User: The target is a DUF6801 domain-containing protein from Nocardioides.

Target sequence: MPEITPTRRTVIRTAAWSVPAVTVAAAAPAFATSPPGGEVTYQTLTKTFRFNPVILGNVNTDPANIVVVNVTATVPLEVPRGATAAPVQTESTVTIPAGLAGILGGLILGNPATVEGTSVSTTTLSGAYSGESITNLTIPRTPFTNGSALSLTASGSGAEGLTIPAGNPTGAVTLTLDPPQSQLQGRNAAGNPTNPTPYASQLSPIATEDYTLGTFTIV

Starting binder: SLRELEEYFKKDFKGFLEIVLTNYREYFTDNQLENIKKYLDKGKPPIPRLMYFAIILLIKQKEINQ

A model of the two together, with the target as the first chain:
């Protein structure tokens, strides 16, 4: 009974989310109170996204300044109605091209030896369930070399699990990545701040890009 | 004045950086001034308009917080 797709019940398995417009009267009453499905299962999704940088409130659309974000996240694969999925585990690597890194790191962050901080990764859920998944990530102290691209890796766990109501429709839920937001702190070799307050680093979506991270199924 | 900085930027980016390093030092840390000096010495920044906007906004932020 263990196969993800055909356990039943949802015999109308992938079709179960298209709640039968044509109810088979004889069969439907017999299954009016089917129990919720089994346990939550998980998947690991990895995808690369591209964003325009937002510098001090101004979106920059020069292709040379595109910021690349590689996301690896452990998210639900199947979630039974009434169940709670564990908080999302996320690792994200943001790569800032050398020219932009020279201005962001070299000027705005005060030409530090290292960059560190926090990031917020938000994923919008749509489909059979609507909502948001918010993960607060930590960026460890990372060497900064003025003149080179800057890659910052953030990781963390969401604060809350996702509870699916027992009465929720079955079906697909699409996970769409919102532009990440970061707070960045530069430090010199002695460990002292090189910018007086953390800098809010923002990204803006590129209209032609697809920000779908993946899907999961409420069963 | 910020209008004067804009006029320098429009005329000559090297002149703009020289004025920043001469007349606006109080708005920047020593590390930031060192970085600006490196670009002045090279005579060509990697992204002139972005560097201009960053400098202007850093000056404005310092003035607001004063």
């Amino acid at each position: 009974m263990p196969e993800i797709t055909p356990t039943r019940r949802t015999v109308i398995r992938t079709a179960a989310w298209s709640v039968p417009a044509v109810t088979v009267a004889a069969a439907a009453p017999a299954f009016a109170t089917s129990p919720p499905g089994g346990e939550v299962t998980y998947q690991t999704l990895t995808k690369t996204f591209r964003f325009n940088p937002v510098i001090l409130g101004n979106v920059n659309t020069d292709p040379a300044n595109i910021v690349v974000v590689n996301v690896t996240a452990t998210v639900p694969l199947e979630v039974p109605r009434g169940a709670t999925a564990a908080p999302v585990q996320t690792e994200s690597t943001v790569t800032i091209p050398a020219g932009l890194a020279g201005i962001l790191g070299g000027l705005i962050l005060g030409n530090p030896a290292t960059v560190e901080g926090t990031s917020v990764s938000t994923t919008t859920l749509s489909g059979a369930y609507s909502g948001e998944s918010i993960t607060n990530l930590t960026i460890p102290r990372t060497p900064f070399t003025n003149g080179s691209a800057l890659s910052l890796t953030a990781s963390g766990s969401g604060a809350e699990g996702l509870t699916i109501p027992a009465g929720n429709p079955t079906g697909a839920v699409t996970l769409t990545l919102d532009p990440p937001q970061s707070q960045l702190q530069g430090r010199n070799a002695a460990g002292n701040p090189t910018n007086p307050t953390p800098y809010a680093s923002q990204l803006s979506p590129i209209a032609t890009e697809d920000y779908t991270l993946g899907t999961f199924t409420i069963v | 004045s910020l209008r004067e900085l804009e006029e320098y930027f429009k005329k000559d980016f090297k002149g703009f950086l020289e004025i920043v390093l001469t007349n606006y030092r109080e708005y920047f840390t020593d590390n930031q001034l060192e970085n600006i000096k490196k670009y002045l010495d090279k005579g060509k920044p990697p992204i002139p308009r972005l560097m201009y906007f960053a400098i202007i906004l850093l000056i404005k932020q310092k003035e607001i917080n004063q």

Advisor: All structures and binding effects discussed here are computed, not measured.

User: What does p.Met51Phe, in the binder's fourth helix, do?

Advisor: Predicted binding is stronger, and this becomes the template. Met51 rests against the target's Ile103, while Phe51 reaches both Ile103 and Leu107. The broad ring probably covers these nonpolar helix residues better. Binder Gln32 also gains a hydrogen bond to the backbone of target Ile108.

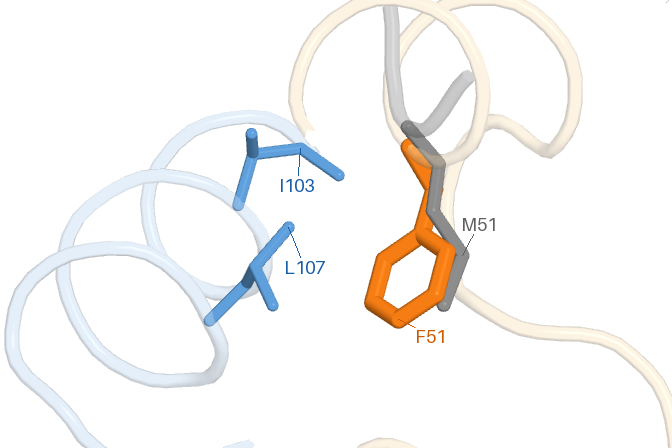
Position 51 in p.Met51Phe beside target Ile103 and Leu107, with the old side chain gray, the new one orange and target residues blue. Only one of the repeated predictions is pictured each time, with dashes for its possible hydrogen bonds; the text follows the consensus of the predictions, so the two can differ.

User: What about p.Asn31Asp, in the third helix?

Advisor: It ranks far lower, so Asn31 stays. The amide lies against the target's Gly110 and Thr194, whereas the aspartate variant has no reliable placement. A charge may be costly in this particular arrangement, but the contacts cannot establish that.

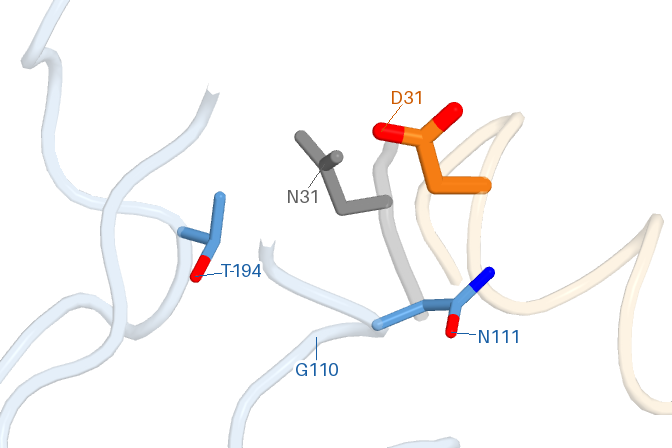
The p.Asn31Asp site with target Gly110, Asn111 and Thr194.

User: How does p.Pro46Glu/p.Phe53Asp fare?

Advisor: Predicted affinity falls, and the template is unchanged. Pro46, in a binder loop, sits against target Gly99 and Gly102; glutamate only grazes Ala64, Asn65 and Gly99. In the fourth helix, Phe53 leans on target Asn58, while aspartate merely brushes Leu56 and Asn58. Looser packing may explain the drop, though neither substitution is isolated.

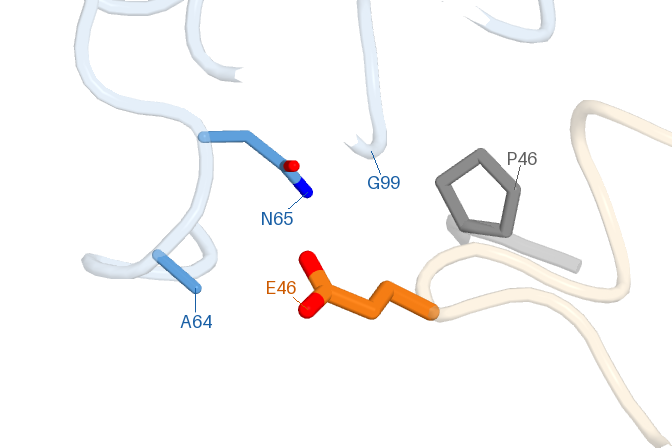
The p.Pro46Glu site near target Ala64, Asn65 and Gly99, with the old binder overlaid on the new pose.

User: And p.Asn31Asp/p.Pro46Glu?

Advisor: This pair is predicted to destabilize the complex greatly and is dropped. Asn31 and Pro46 both touch the target in the template, but the variant's position is uncertain. Asp31 alone fares similarly, so this says little about Glu46.

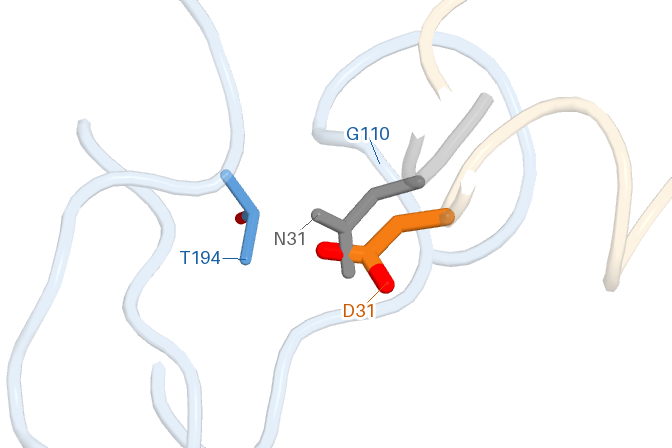
The p.Asn31Asp substitution beside target Gly110 and Thr194.

User: What happens with p.Gln61Met?

Advisor: Predicted binding is much weaker, so glutamine remains. Gln61, in the fourth helix, only skims the target's Leu56, and with methionine no dependable binding arrangement emerges. So light a contact does not explain so large an effect.

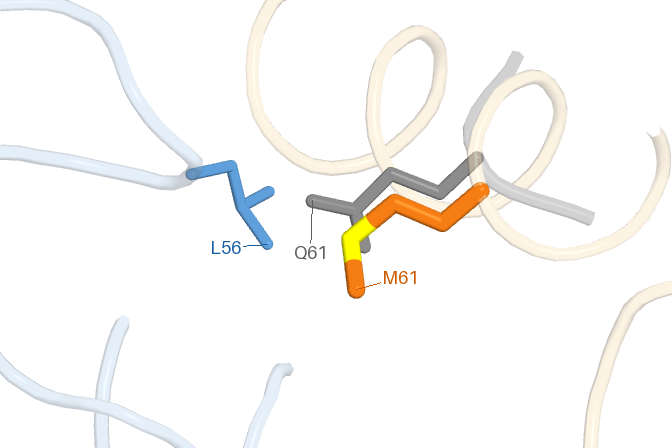
The p.Gln61Met site near target Leu56, with the variant overlaid on the earlier design's pose.

User: What comes of p.Asn31Asp/p.Phe53Asp?

Advisor: The pair ranks higher and becomes the template. The binder shifts on the target. Where Phe53 rests on target Asn58, Asp53 hydrogen-bonds to it and lies against target Ile55. Asp31 loses Thr194 and only brushes Gly110, while binder Leu50 gains target Asn60 and Asn65.

A carboxylate is a good acceptor for an asparagine amide, and that bond may favor a pose that accommodates Asp31. Both substitutions appear in earlier, lower-ranking variants, so the benefit seems to depend on the combination.

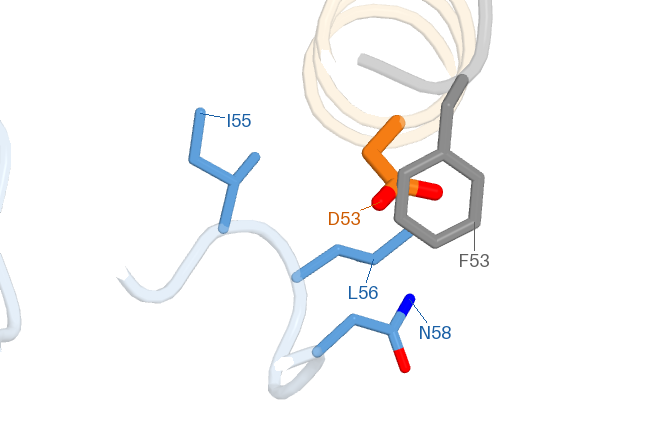
The p.Phe53Asp site with target Ile55, Leu56 and Asn58.

User: What is the effect of p.Asn35Ala, in the third helix?

Advisor: Predicted affinity rises, and Ala35 joins the template. Asn35 hydrogen-bonds to the target's Asn146 and Gly106 backbone; alanine gives up those bonds and nestles against Leu107. Binder Thr29 now bonds to the backbone of target Thr194 and touches Pro196. A small, helix-friendly side chain may let this region settle more favorably.

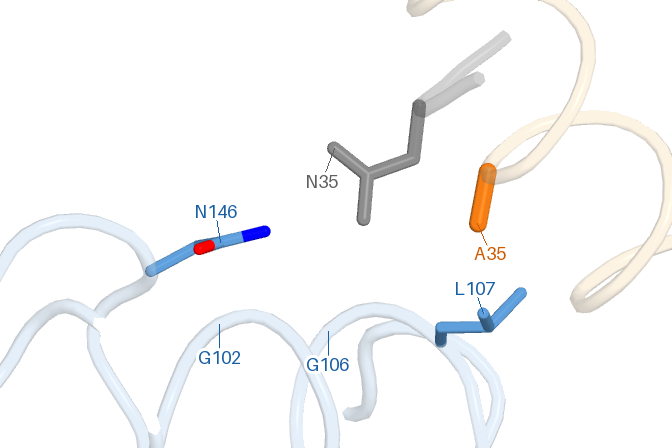
The p.Asn35Ala site among target Gly102, Gly106, Leu107 and Asn146.

User: How about p.Leu50His?

Advisor: It ranks far below the template, which keeps leucine. Leu50, in the fourth helix, fits against the target's Ile55 and Asn60, but the histidine variant cannot be placed with confidence. A rigid, polar ring plausibly suits the nonpolar Ile55 poorly.

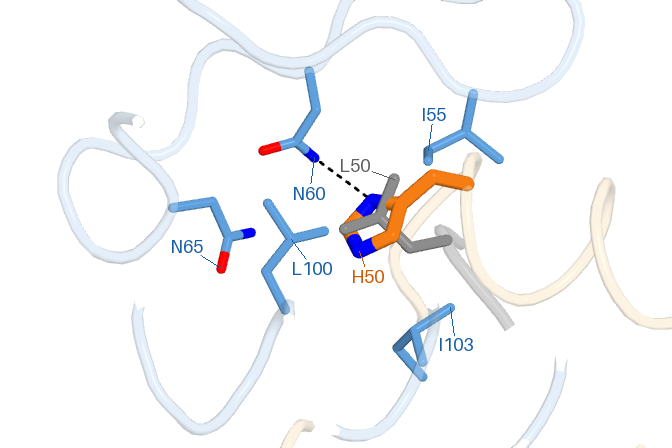
The p.Leu50His site with target Ile55, Asn60, Asn65, Leu100 and Ile103.

User: What does p.Gln32Leu/p.Ile47Leu do?

Advisor: Predicted affinity falls sharply, and the pair is set aside. Gln32, in the third helix, hydrogen-bonds to the backbone of target Ile108; leucine cannot, and lies against Leu107 and Gly110 instead. Loop residue 47 keeps target Ile103 but trades Gly99 for Asn65 and Leu100. Binder Thr29 also loses its hold on Thr194 and Pro196. The missing backbone bonds are a plausible cause, though the substitutions are not separated.

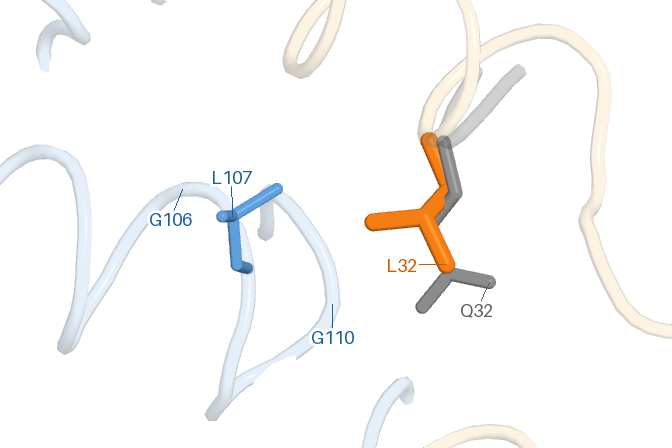
The p.Gln32Leu site near target Gly106, Leu107 and Gly110, with the old binder overlaid on the new pose.

User: And p.Leu50Ile/p.Phe51Met?

Advisor: Predicted binding is weaker, so Leu50 and Phe51 stay. Ile50 retains target Ile55 and Asn60 and adds Asn65, Leu100 and Ile103, while Met51 touches Ile103 and Leu107, as phenylalanine does. Yet binder Thr29 lets go of Thr194 and Pro196, and Asp31 of Gly110. Wider contact in one place may come at the expense of fit elsewhere.

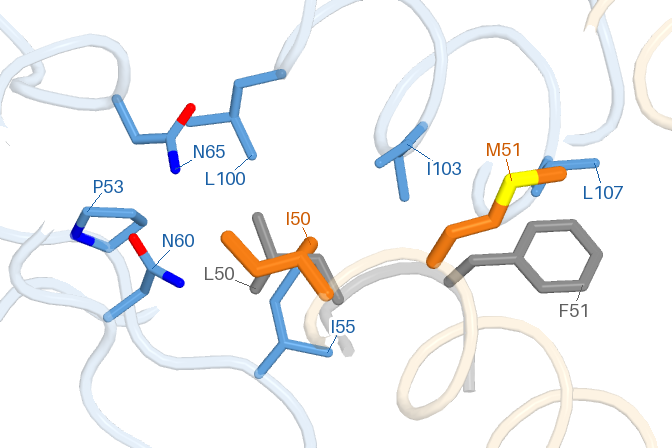
The p.Leu50Ile/p.Phe51Met sites with target Pro53, Ile55, Asn60, Asn65, Leu100, Ile103 and Leu107.

User: Where does p.Arg49Gln/p.Leu50Gly land?

Advisor: Far lower in the ranking, leaving the template as it is. Arg49, in the fourth helix, has no consistent target contact, while Leu50 meets target Ile55 and Asn60. The variant has no trustworthy pose. Glycine removes that side chain and tends to loosen helices, making it the likelier cause, although Gln49 may contribute.

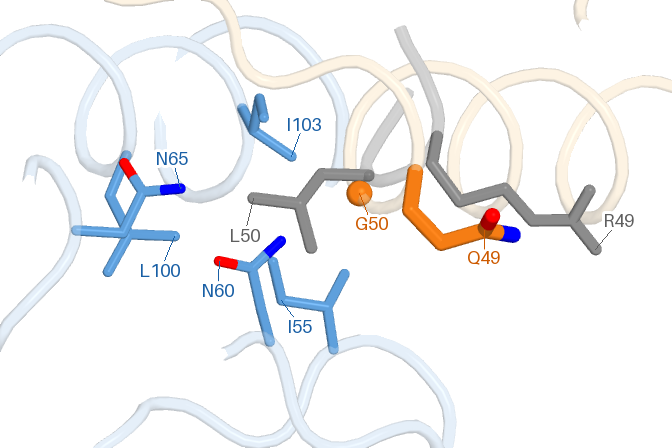
The p.Arg49Gln/p.Leu50Gly region beside target Ile55, Asn60, Asn65, Leu100 and Ile103.

User: What about p.Pro46Glu/p.Ile47Leu?

Advisor: Together they are predicted to stabilize the complex, and both enter the template. Neither proline nor glutamate at 46 touches the target steadily here. Leu47 keeps target Gly99 but gives up Ile103, which binder Leu50 now reaches. The altered loop may let Leu50 sit better, but neither substitution can be credited alone.

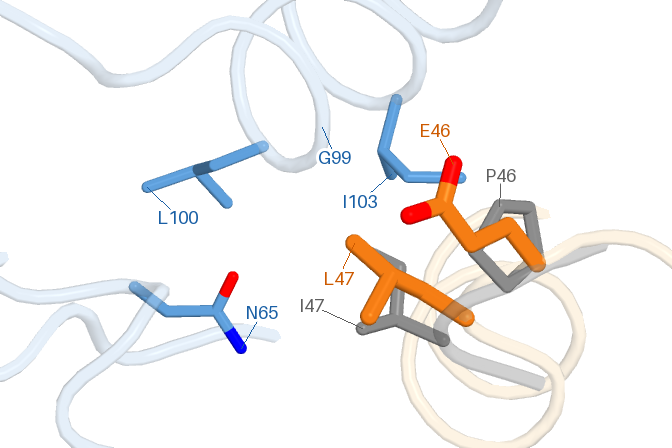
The p.Pro46Glu/p.Ile47Leu sites with target Asn65, Gly99, Leu100 and Ile103.

User: How does p.Lys38Phe, in the third helix, compare?

Advisor: It ranks about level, and Lys38 is retained. Lysine grazes the target's Asn111, whereas phenylalanine rests on Gly147 and the binder shifts. Binder Asp31 and Gln32 gain hydrogen bonds involving target Asn111 and Leu107, respectively, but Thr29 loses Thr194, Asn195 and Pro196. Gains and losses seem to cancel.

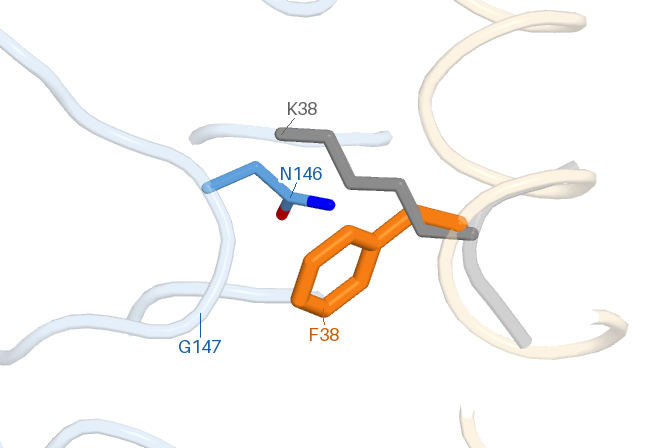
The p.Lys38Phe site near target Asn146 and Gly147, with the old binder overlaid on the new pose.

User: And p.Asp31Tyr?

Advisor: Predicted affinity is essentially unchanged, so Asp31 stays. Both side chains lie against the target's Gly110 and Thr194, and tyrosine adds a hydrogen bond to Asn188. There appears to be room for a ring, but the extra bond brings no clear gain.

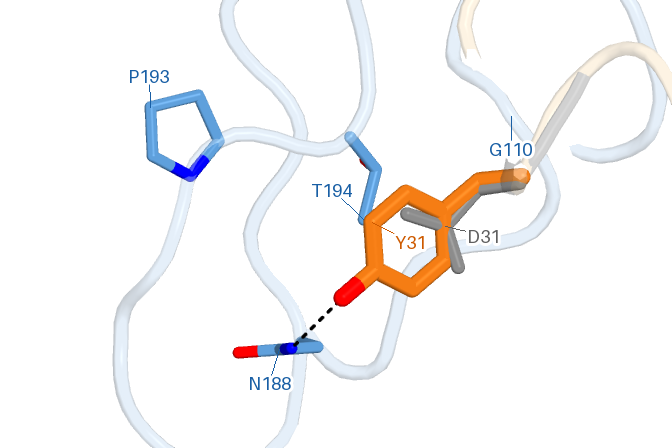
The p.Asp31Tyr site with target Gly110, Asn188, Pro193 and Thr194.

User: What does p.Asp31Glu/p.Asp53Ile give?

Advisor: Much weaker predicted binding, so both aspartates remain. In the template, Asp31 meets target Gly110 and Thr194, and Asp53 touches target Leu56 and hydrogen-bonds to Asn58. The variant finds no reliable pose. Isoleucine cannot make that bond, which may matter when position 31 is acidic, though the longer glutamate could also be responsible.

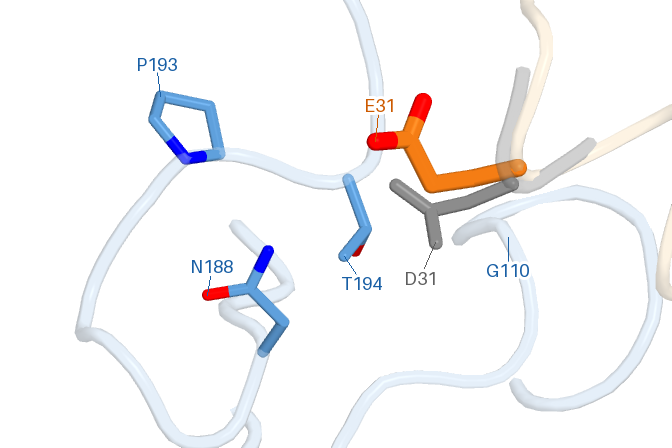
The p.Asp31Glu substitution beside target Gly110, Asn188, Pro193 and Thr194.

User: Which design is best overall?

Advisor: The template carrying p.Asn31Asp/p.Asn35Ala/p.Pro46Glu/p.Ile47Leu/p.Met51Phe/p.Phe53Asp. It ranks far above the starting binder, and its interface is predicted with confidence.

Final sequence: SLRELEEYFKKDFKGFLEIVLTNYREYFTDDQLEAIKKYLDKGKPELPRLFYDAIILLIKQKEINQ

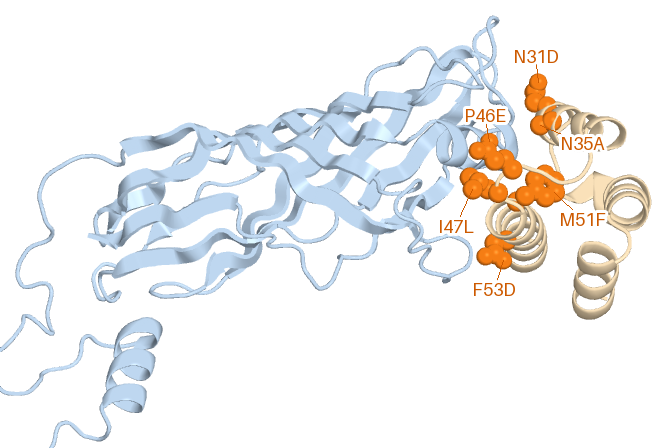
The whole final complex, with the target pale blue, the binder pale orange and side chains that differ from the start as orange spheres.

User: What does this target want from a binder?

Advisor: The predictions favor nonpolar cover for the target's Ile103, Leu107 and Ile108, with leucine at binder position 50, phenylalanine at 51 and a small alanine at 35. Binder Ile36, Ala54, Ile55 and Leu58 complete that surface, while binder Ile56 and Leu57 meet the target's Leu56 loop, though none of these is varied.

Around this core, they favor well-placed hydrogen bonds: binder Asp53 to target Asn58, Gln32 to the Ile108 backbone and Thr29 to the Thr194 backbone. Position 31 accepts aspartate or tyrosine when Asp53 is present, and Glu46 with Leu47 helps in the later template.

They disfavor histidine at 50, methionine at 61, an acid at 31 without Asp53, and the combinations that remove Leu50 or Gln32. Extra contacts alone do not ensure stronger predicted binding, and a substitution that ranks lower in one combination can rank higher in another.